The site on the transcriptional regulator MraZ posed a problem of mixed chemistry: aromatic and aliphatic side chains lay among charged ones, many of them arginines. A binder had to cover the nonpolar surface without leaving buried polar groups unpaired.

MraZ target sequence: MFRGSHEHTLDPKGRMSIPAKFREVLSSKGDDRIVITNFVIDSTRCLDVYPLDEWLRFEEEIRKRPKFERRMVLFQNYYLGGAHECSLDPHGRILIPPMLRQYANLKKDVVVVSALDKFRVWDSEAWKKVFTEAEEKLMQEPDFLGDLGL

Starting minibinder, 64 residues: SKFDFPTDEELAMFAIQLLMFLFELQRKEKAGTITDEERAQLPEGERMLDEAVDEYEERQAASQ

In silico complex, binder last:
């Protein structure tokens, strides 16, 4: 399970080091293959990054659900179709494809944020905005954490 | 529409996030760590997922 948030940078070619504690999680699985795809929360775009085993489990769980045919079009159009599989290089870095960097408006400074069995990559300025808005909701409407557990 | 999402992308991502939430609750149920409050959220979560998919389909139909 991934934990914490980590400030990192993209190099000019779009490579980003995986945080050391996150690399420990991947090593414990014995597989350094990952899947990167797009995501959006509250009008702010980011990237979801899955260990390959967690990605395959997610795909299988979609297929098991009632009304799979209706739901597959939505998931294919917005999540599965743009997914990119890759591995860590020998220096523990991943290359984020240009289309995904453009999707999430990633500049030099990024934040890698845990999300249980996956993690997210945010542009640093976008993360500051999202974090500030979430903090304000907790101060004003703490029921956000209780409504859906999201 | 039942959801206040400005784009089809955001509605779709809400549905995906809701599905992730339901999968986490199902894992807790199998592991025996789910609370009664969490278990009670399963029917509501499933209903909301169906509604989000229905609204997505309605938005797609309106573009024809």
């Amino acid at each position: 399970m991934f934990r914490g948030s980590h400030e990192h940078t993209l190099d000019p070619k779009g490579r980003m080091s995986i945080p050391a504690k996150f690399r420990e999680v991947l090593s414990s699985k014995g597989d350094d293959r990952i899947v990167i795809t797009n995501f959006v929360i509250d009008s702010t775009r980011c990237l979801d990054v899955y260990p390959l085993d967690e990605w395959l489990r997610f795909e299988e769980e979609i297929r098991k659900r009632p009304k799979f045919e209706r739901r597959m079009v939505l998931f294919q159009n917005y999540y599965l179709g743009g997914a990119h599989e890759c591995s860590l290089d020998p220096h523990g870095r991943i290359l984020i494809p240009p289309m995904l960097r453009q999707y999430a408006n990633l500049k030099k400074d990024v934040v890698v944020v845990s999300a249980l069995d996956k993690f997210r990559v945010w542009d640093s300025e976008a993360w500051k905005k999202v974090f500030t808005e979430a903090e304000e909701k907790l101060m004003q409407e703490p029921d956000f954490l209780g409504d859906l557990g999201l | 529409s039942k959801f206040d999402f400005p784009t089809d992308e955001e509605l779709a991502m809400f549905a995906i996030q809701l599905l992730m939430f339901l999968f986490e609750l199902q894992r807790k149920e199998k592991a025996g760590t789910i609370t009664d409050e969490e278990r009670a959220q399963l029917p509501e979560g499933e209903r909301m997922l169906d509604e989000a998919v229905d609204e997505y389909e309605e938005r797609q139909a309106a573009s024809q």

All structures and outcomes here were computed predictions, untested by experiment. The binder's first helix lay across target F58, L74, Y78 and Y79, while its second presented acidic side chains to target R65, R70 and R71. Each mutant was made from the best design so far, called the parent.

## Mutant 1: I16P, L18F

In the binder's first helix, I16 rested against target L74, F75 and Y79, while L18 grazed target L150. Predicted affinity fell, and the mutant could not be placed reliably. Proline, lacking a backbone amide hydrogen, probably disrupted the helix, although L18F may have contributed.

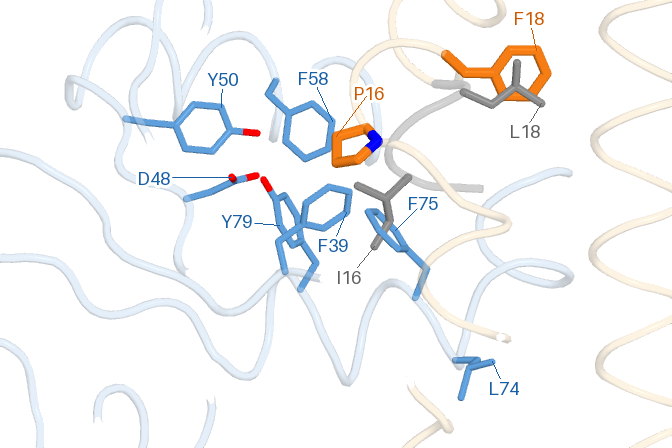
I16P and L18F near target F58, L74, F75 and Y79, with old side chains gray, new ones orange and target residues blue. The close-ups each come from a single predicted structure, whose polar contacts are dashed; only those that persist from model to model count as bonds in the text.

## Mutant 2: M20E, L49A

Binder M20 touched target F58, Y79 and K118, and L49, on the second helix, leaned on target R71. Predicted affinity rose, and both edits were kept. E20 formed a salt bridge with target K118 and a hydrogen bond with target Y50, while A49 scarcely reached the arginine. Satisfying those polar groups plausibly helped, though the two edits were not separated.

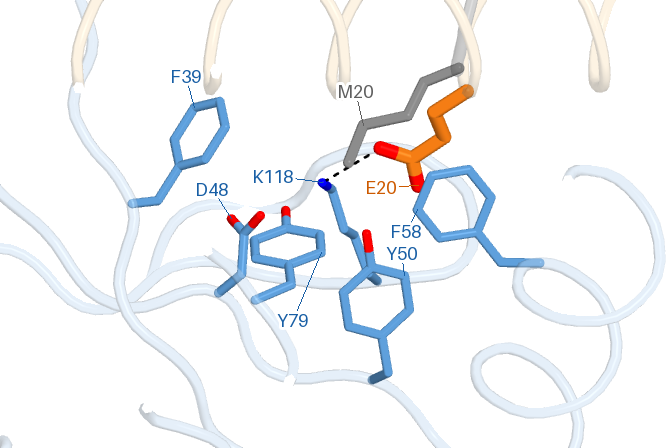
M20E among target Y50, F58, Y79 and K118.

## Mutant 3: I16V, E46D

In the new parent, I16 contacted target F58, L74 and Y79, and second-helix E46 paired with target R65 and R71. Shortening both decreased predicted affinity. V16 lost target L74 and D46 lost target R71, so insufficient reach at either position could have been responsible.

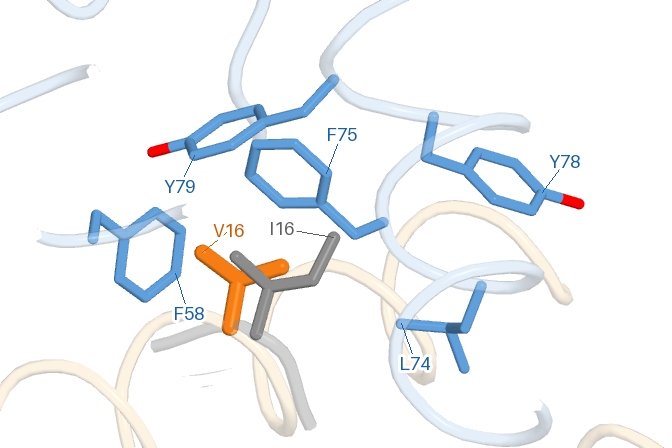
I16V beside target F58, L74 and Y79.

## Mutant 4: E10D, E37V, Y56M

Binder E10 touched target V40 and hydrogen-bonded to target S43. On the second helix, E37 had no steady partner, and Y56 lay against target L74 and Y78. Predicted affinity fell. The binder shifted, with D10 keeping the serine but losing the valine, and M56 moving to target M72. Losing the aromatic ring may have loosened this end of the interface.

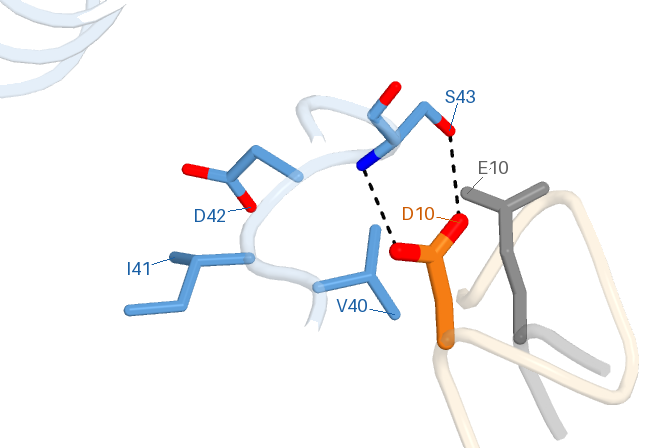
E10D beside target V40, D42 and S43.

## Mutant 5: E46K

This edit reversed the charge of binder E46, which bridged to target R65 and R71. The result was a decrease in predicted affinity. K46 found no lasting contact, and binder D54 lost its salt bridge to target R70. The arginine-rich surface probably repelled the lysine.

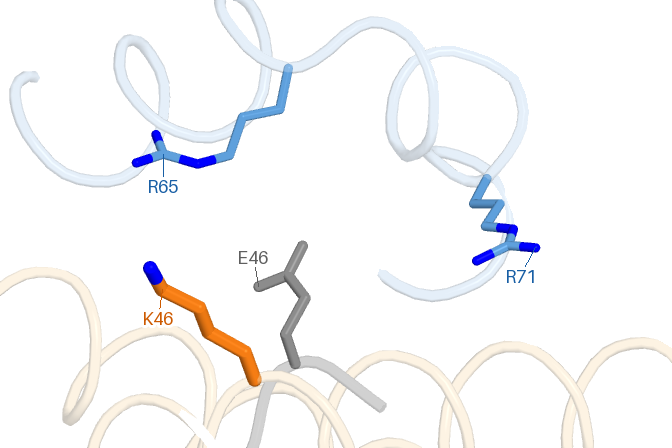
E46K near target R65 and R71.

## Mutant 6: E9K, Q41E, A49G

Early in the first helix, binder E9 held a salt bridge to target R45 and a hydrogen bond to target Y103. Binder Q41 and A49 only brushed target G149 and R71, respectively. Predicted affinity fell sharply, and no dependable binding arrangement emerged. A lysine facing arginine was a likely cause, and glycine may also have destabilized the second helix.

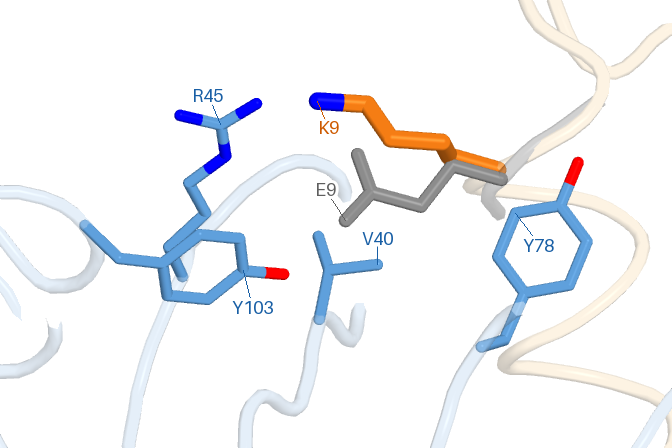
E9K overlaid on the parent's pose, near target V40, R45, Y78 and Y103.

## Mutant 7: L19M, F23L, E46N

Binder L19 touched target R71, F23 covered target F58, E61, I62 and R65, and E46 held its two salt bridges. Together the edits increased predicted affinity and were carried forward. M19 added target I62, L23 exchanged that contact for target F68, and N46 skimmed target R71. Binder Q17 also gained a hydrogen bond to target R120. A better fit of the first helix may have outweighed the lost charge pairs.

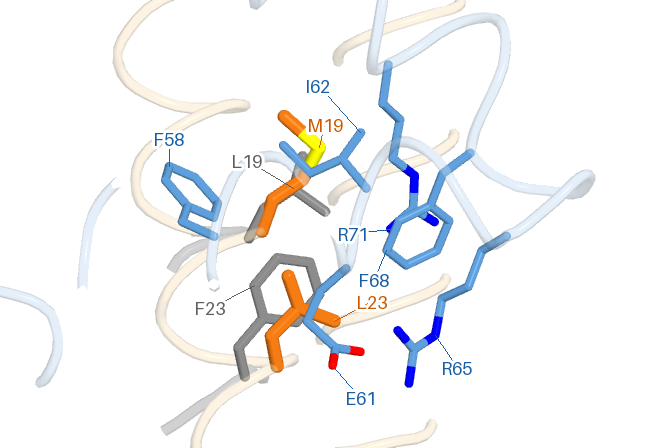
F23L and L19M among target F58, E61, I62, F68 and R71.

## Mutant 8: Q17Y

Binder Q17 lay against target F39 and L150 and hydrogen-bonded to target K118 and R120. Predicted affinity was essentially unchanged, and the parent was retained. Y17 instead contacted target L148 and hydrogen-bonded to its backbone, apparently an even exchange.

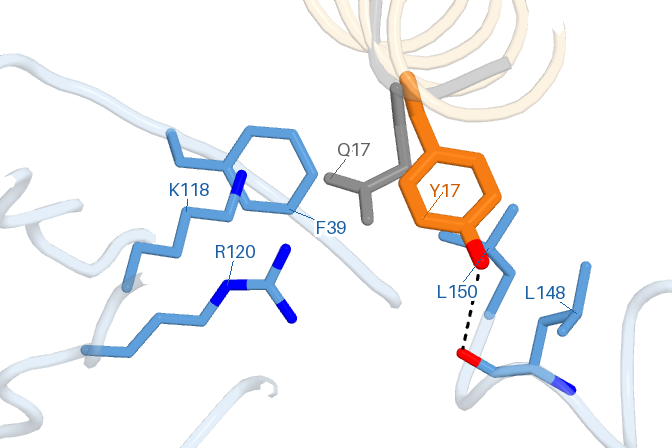
Q17Y near target F39, K118, R120 and L148.

## Mutant 9: E24F, E37K

Binder E24, on the first helix, sat near the like-charged target D117, while E37 made no steady contact. Predicted affinity rose, making this mutant the parent. F24 settled against target L116 and D117, and binder R27 regained a salt bridge to that aspartate. Replacing repulsion with packing seemed the likeliest reason, though K37, still without a partner, also altered the overall charge.

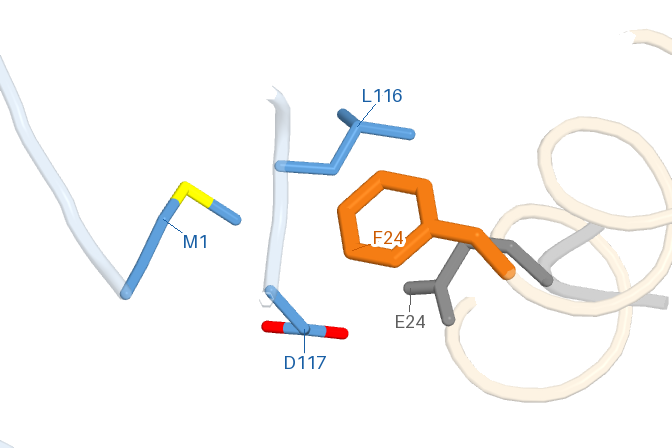
E24F beside target L116 and D117.

## Mutant 10: E10R, E57Y

Binder E10 hydrogen-bonded to both backbone and side chain of target S43, and second-helix E57 paired with target R70. A large fall in predicted affinity followed. R10 lost the backbone bond, while Y57 traded the salt bridge for packing and hydrogen bonds to the target backbone. Arginine's side chain cannot accept a bond from a backbone amide, which may explain part of the loss.

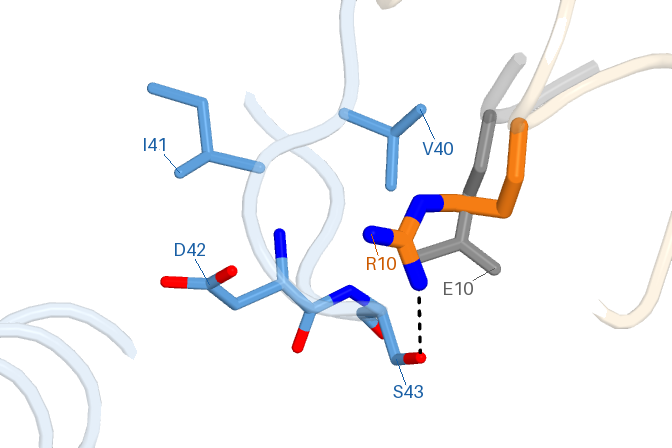
E10R beside target V40, D42 and S43.

## Mutant 11: A15V

Binder A15, on the first helix, made only glancing contact with target L74. With valine, predicted affinity increased, and the edit was kept. V15 reached both target R71 and L74, suggesting that its two additional carbons filled a small gap.

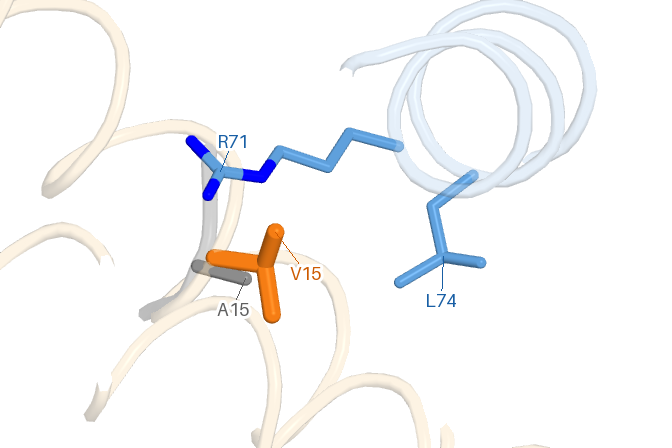
A15V beside target R71 and L74.

## Mutant 12: A12R

One helical turn earlier, binder A12 nestled against target L74 and Y78. Predicted affinity decreased greatly, and the binder's position became uncertain. A long, charged side chain probably could not fit a nonpolar space occupied by a methyl group.

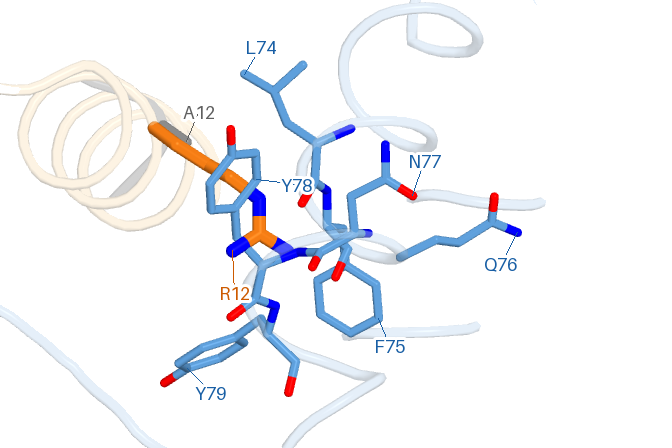
A12R overlaid on the parent's pose, near target L74 and Y78.

## Mutant 13: A49V

Binder A49 by now rested on target R71. Enlarging it decreased predicted affinity. V49 still touched the arginine, but binder V15 lost its contact with that residue and binder N46 lost a backbone hydrogen bond to it. The branched side chain may have crowded the arginine away from these partners.

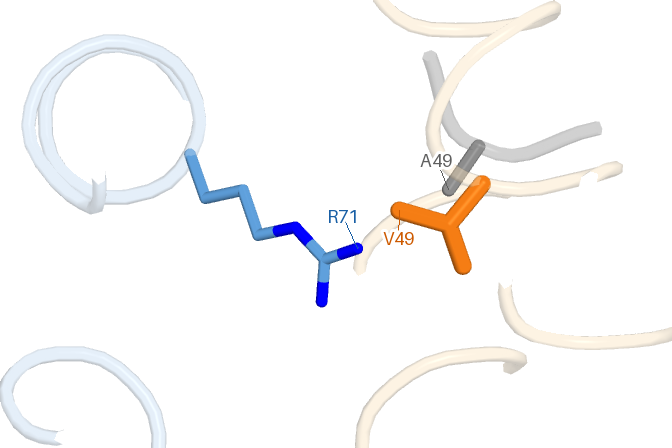
A49V beside target R71.

## Mutant 14: V15A, M19L

These edits restored two starting residues. Binder V15 had touched target R71 and L74, and M19 had touched target I62 and R71. Predicted affinity fell steeply. A15 hardly met the target, and L19 exchanged target I62 for F58 and F68. The fall exceeded the earlier gain from A15V, hinting that methionine also mattered.

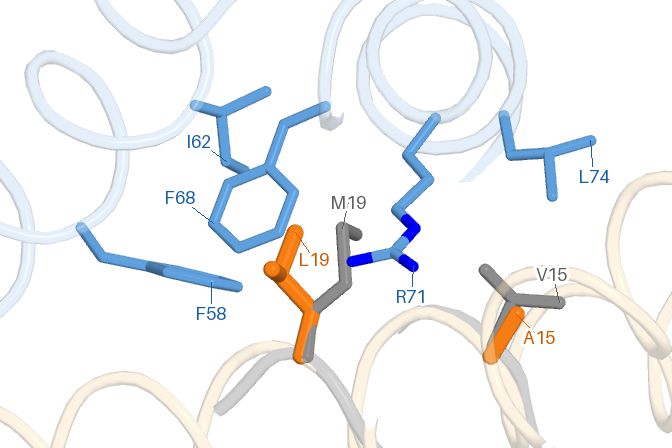
M19L and V15A among target F58, I62, R71 and L74.

## Mutant 15: L23N, N46E

Binder L23 contacted target F58 and E61, while N46 now hydrogen-bonded to target R71. Predicted affinity held about level, so the parent stayed. N23 lost target F58, whereas E46 restored salt bridges to target R65 and R71. The effects may have cancelled, or both may have been small.

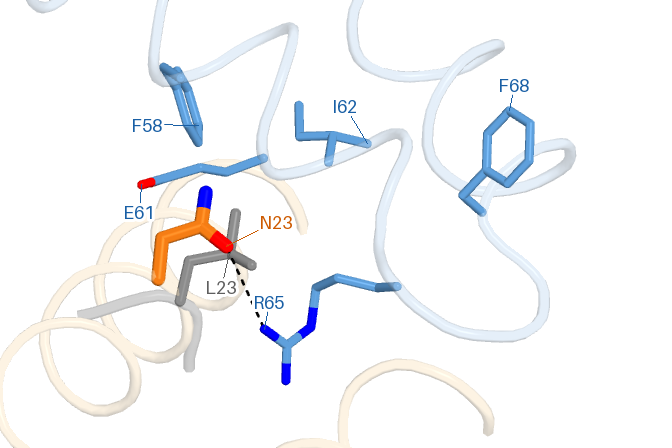
L23N near target F58, E61 and R65.

## Mutant 16: V15F, L23I

Binder V15 sat against target R71 and L74, and L23 against target F58 and E61. Predicted affinity decreased markedly. Both replacements kept the same partners, so their contacts did not explain the result. Elsewhere, binder M13, Q17 and M19 lost contacts with target N38, R120 and I62, respectively, perhaps because added bulk or altered branching strained the fit.

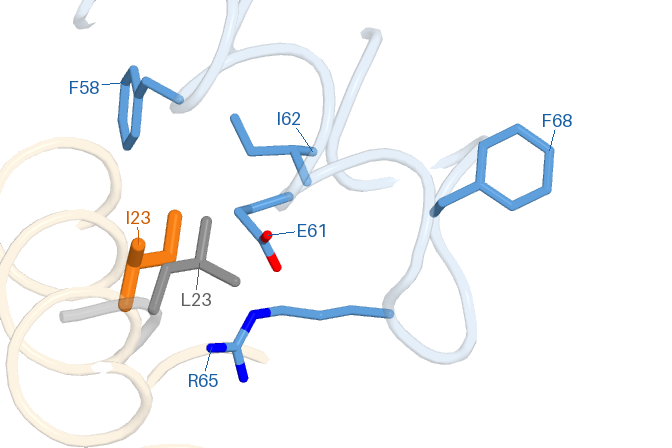
L23I near target F58, E61 and I62.

## Mutant 17: Y56P

Binder Y56 covered target L74 and Y78 and hydrogen-bonded to the latter. Predicted affinity fell far below the parent's, and no trustworthy complex was obtained. Proline removed the ring and probably distorted the second helix as well.

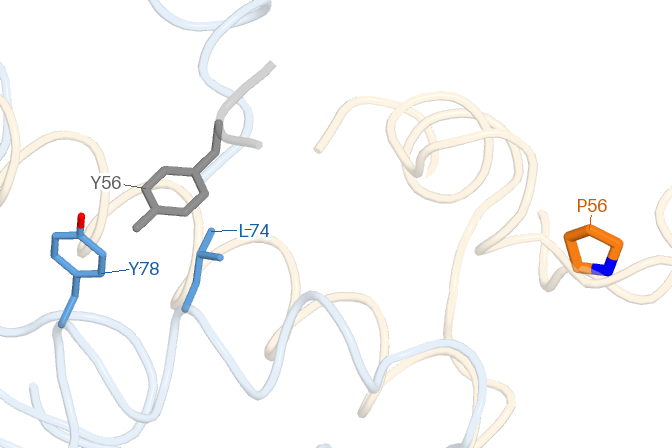
Y56P overlaid on the parent's pose, beside target L74 and Y78.

## Mutant 18: L23F, Y56E

These edits replaced binder L23, next to target F58 and E61, and Y56, next to target L74 and Y78. There was a large decrease in predicted affinity. F23 added target I62 and R65, but the binder shifted, and its residues 12, 13 and 56 all lost target Y78. Glutamate probably substituted poorly for a ring on that nonpolar patch, although F23 may have shared the blame.

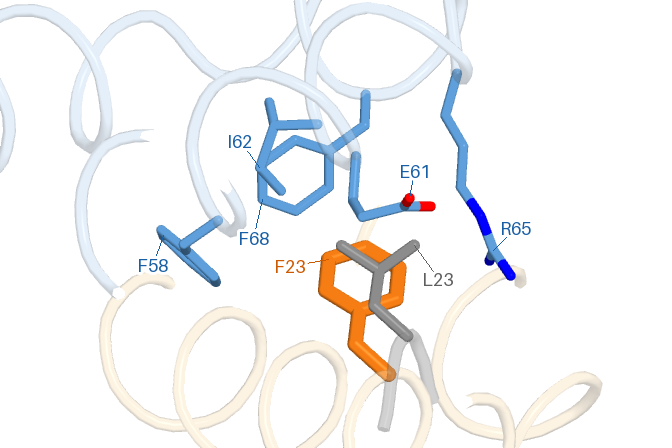
L23F among target F58, E61, I62 and R65.

## Mutant 19: E20Q, F24M, Y56F

Binder E20 bonded to target Y50 and K118, F24 touched target L116, and Y56 hydrogen-bonded to target Y78. Predicted affinity fell. Q20 hydrogen-bonded to target Y50 and Y79 but lacked the salt bridge. M24 and F56 preserved their packing, the latter without a hydrogen bond. The missing polar interactions were plausible causes, though neither was isolated.

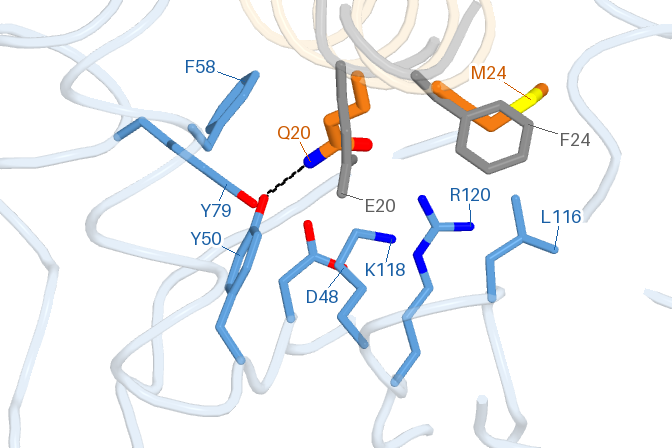
E20Q and F24M near target Y50, Y79, L116 and K118.

## The final design

Mutant 11 was the best overall, with predicted affinity far above that of the start. It carried A15V, M20E, L19M, F23L, E24F, E37K, E46N and L49A.

Final sequence: SKFDFPTDEELAMFVIQLMEFLLFLQRKEKAGTITDKERAQLPEGNRMADEAVDEYEERQAASQ

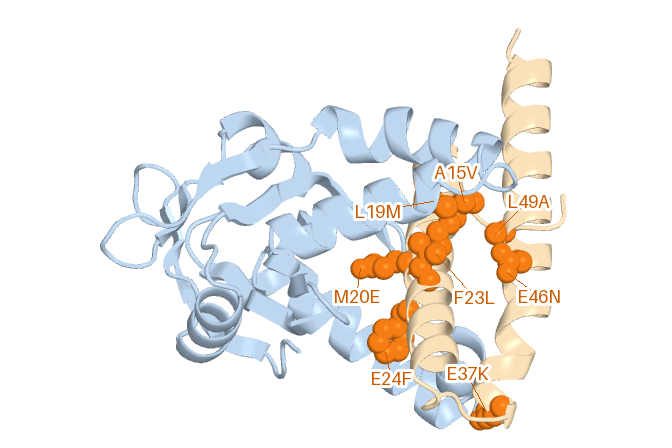
The final complex, with MraZ pale blue, the binder pale orange and side chains that differ from the start as orange spheres.

The predictions favored a first helix with closely sized nonpolar side chains: alanine at binder position 12, valine at 15, and M13, I16, M19, L23 and F24 along the target's hydrophobic surface. Around these, they favored matched polar groups, with binder E9 facing target R45, E10 facing target S43, and E20 facing target Y50 and K118. On the binder's second helix, they favored a small residue at 49, tyrosine at 56, and asparagine or glutamate at 46, with acids retained at 50, 54 and 57 opposite target R70 and R71.

The predictions disfavored proline in either helix, extra bulk at binder positions 12 and 49, an aromatic ring at 15, and positive charge at 9, 10 or 46. Single edits supported the preferences at 12, 46 and 49, valine at 15 and the avoidance of proline at 56. The rest were inferred from combined edits or modelled contacts.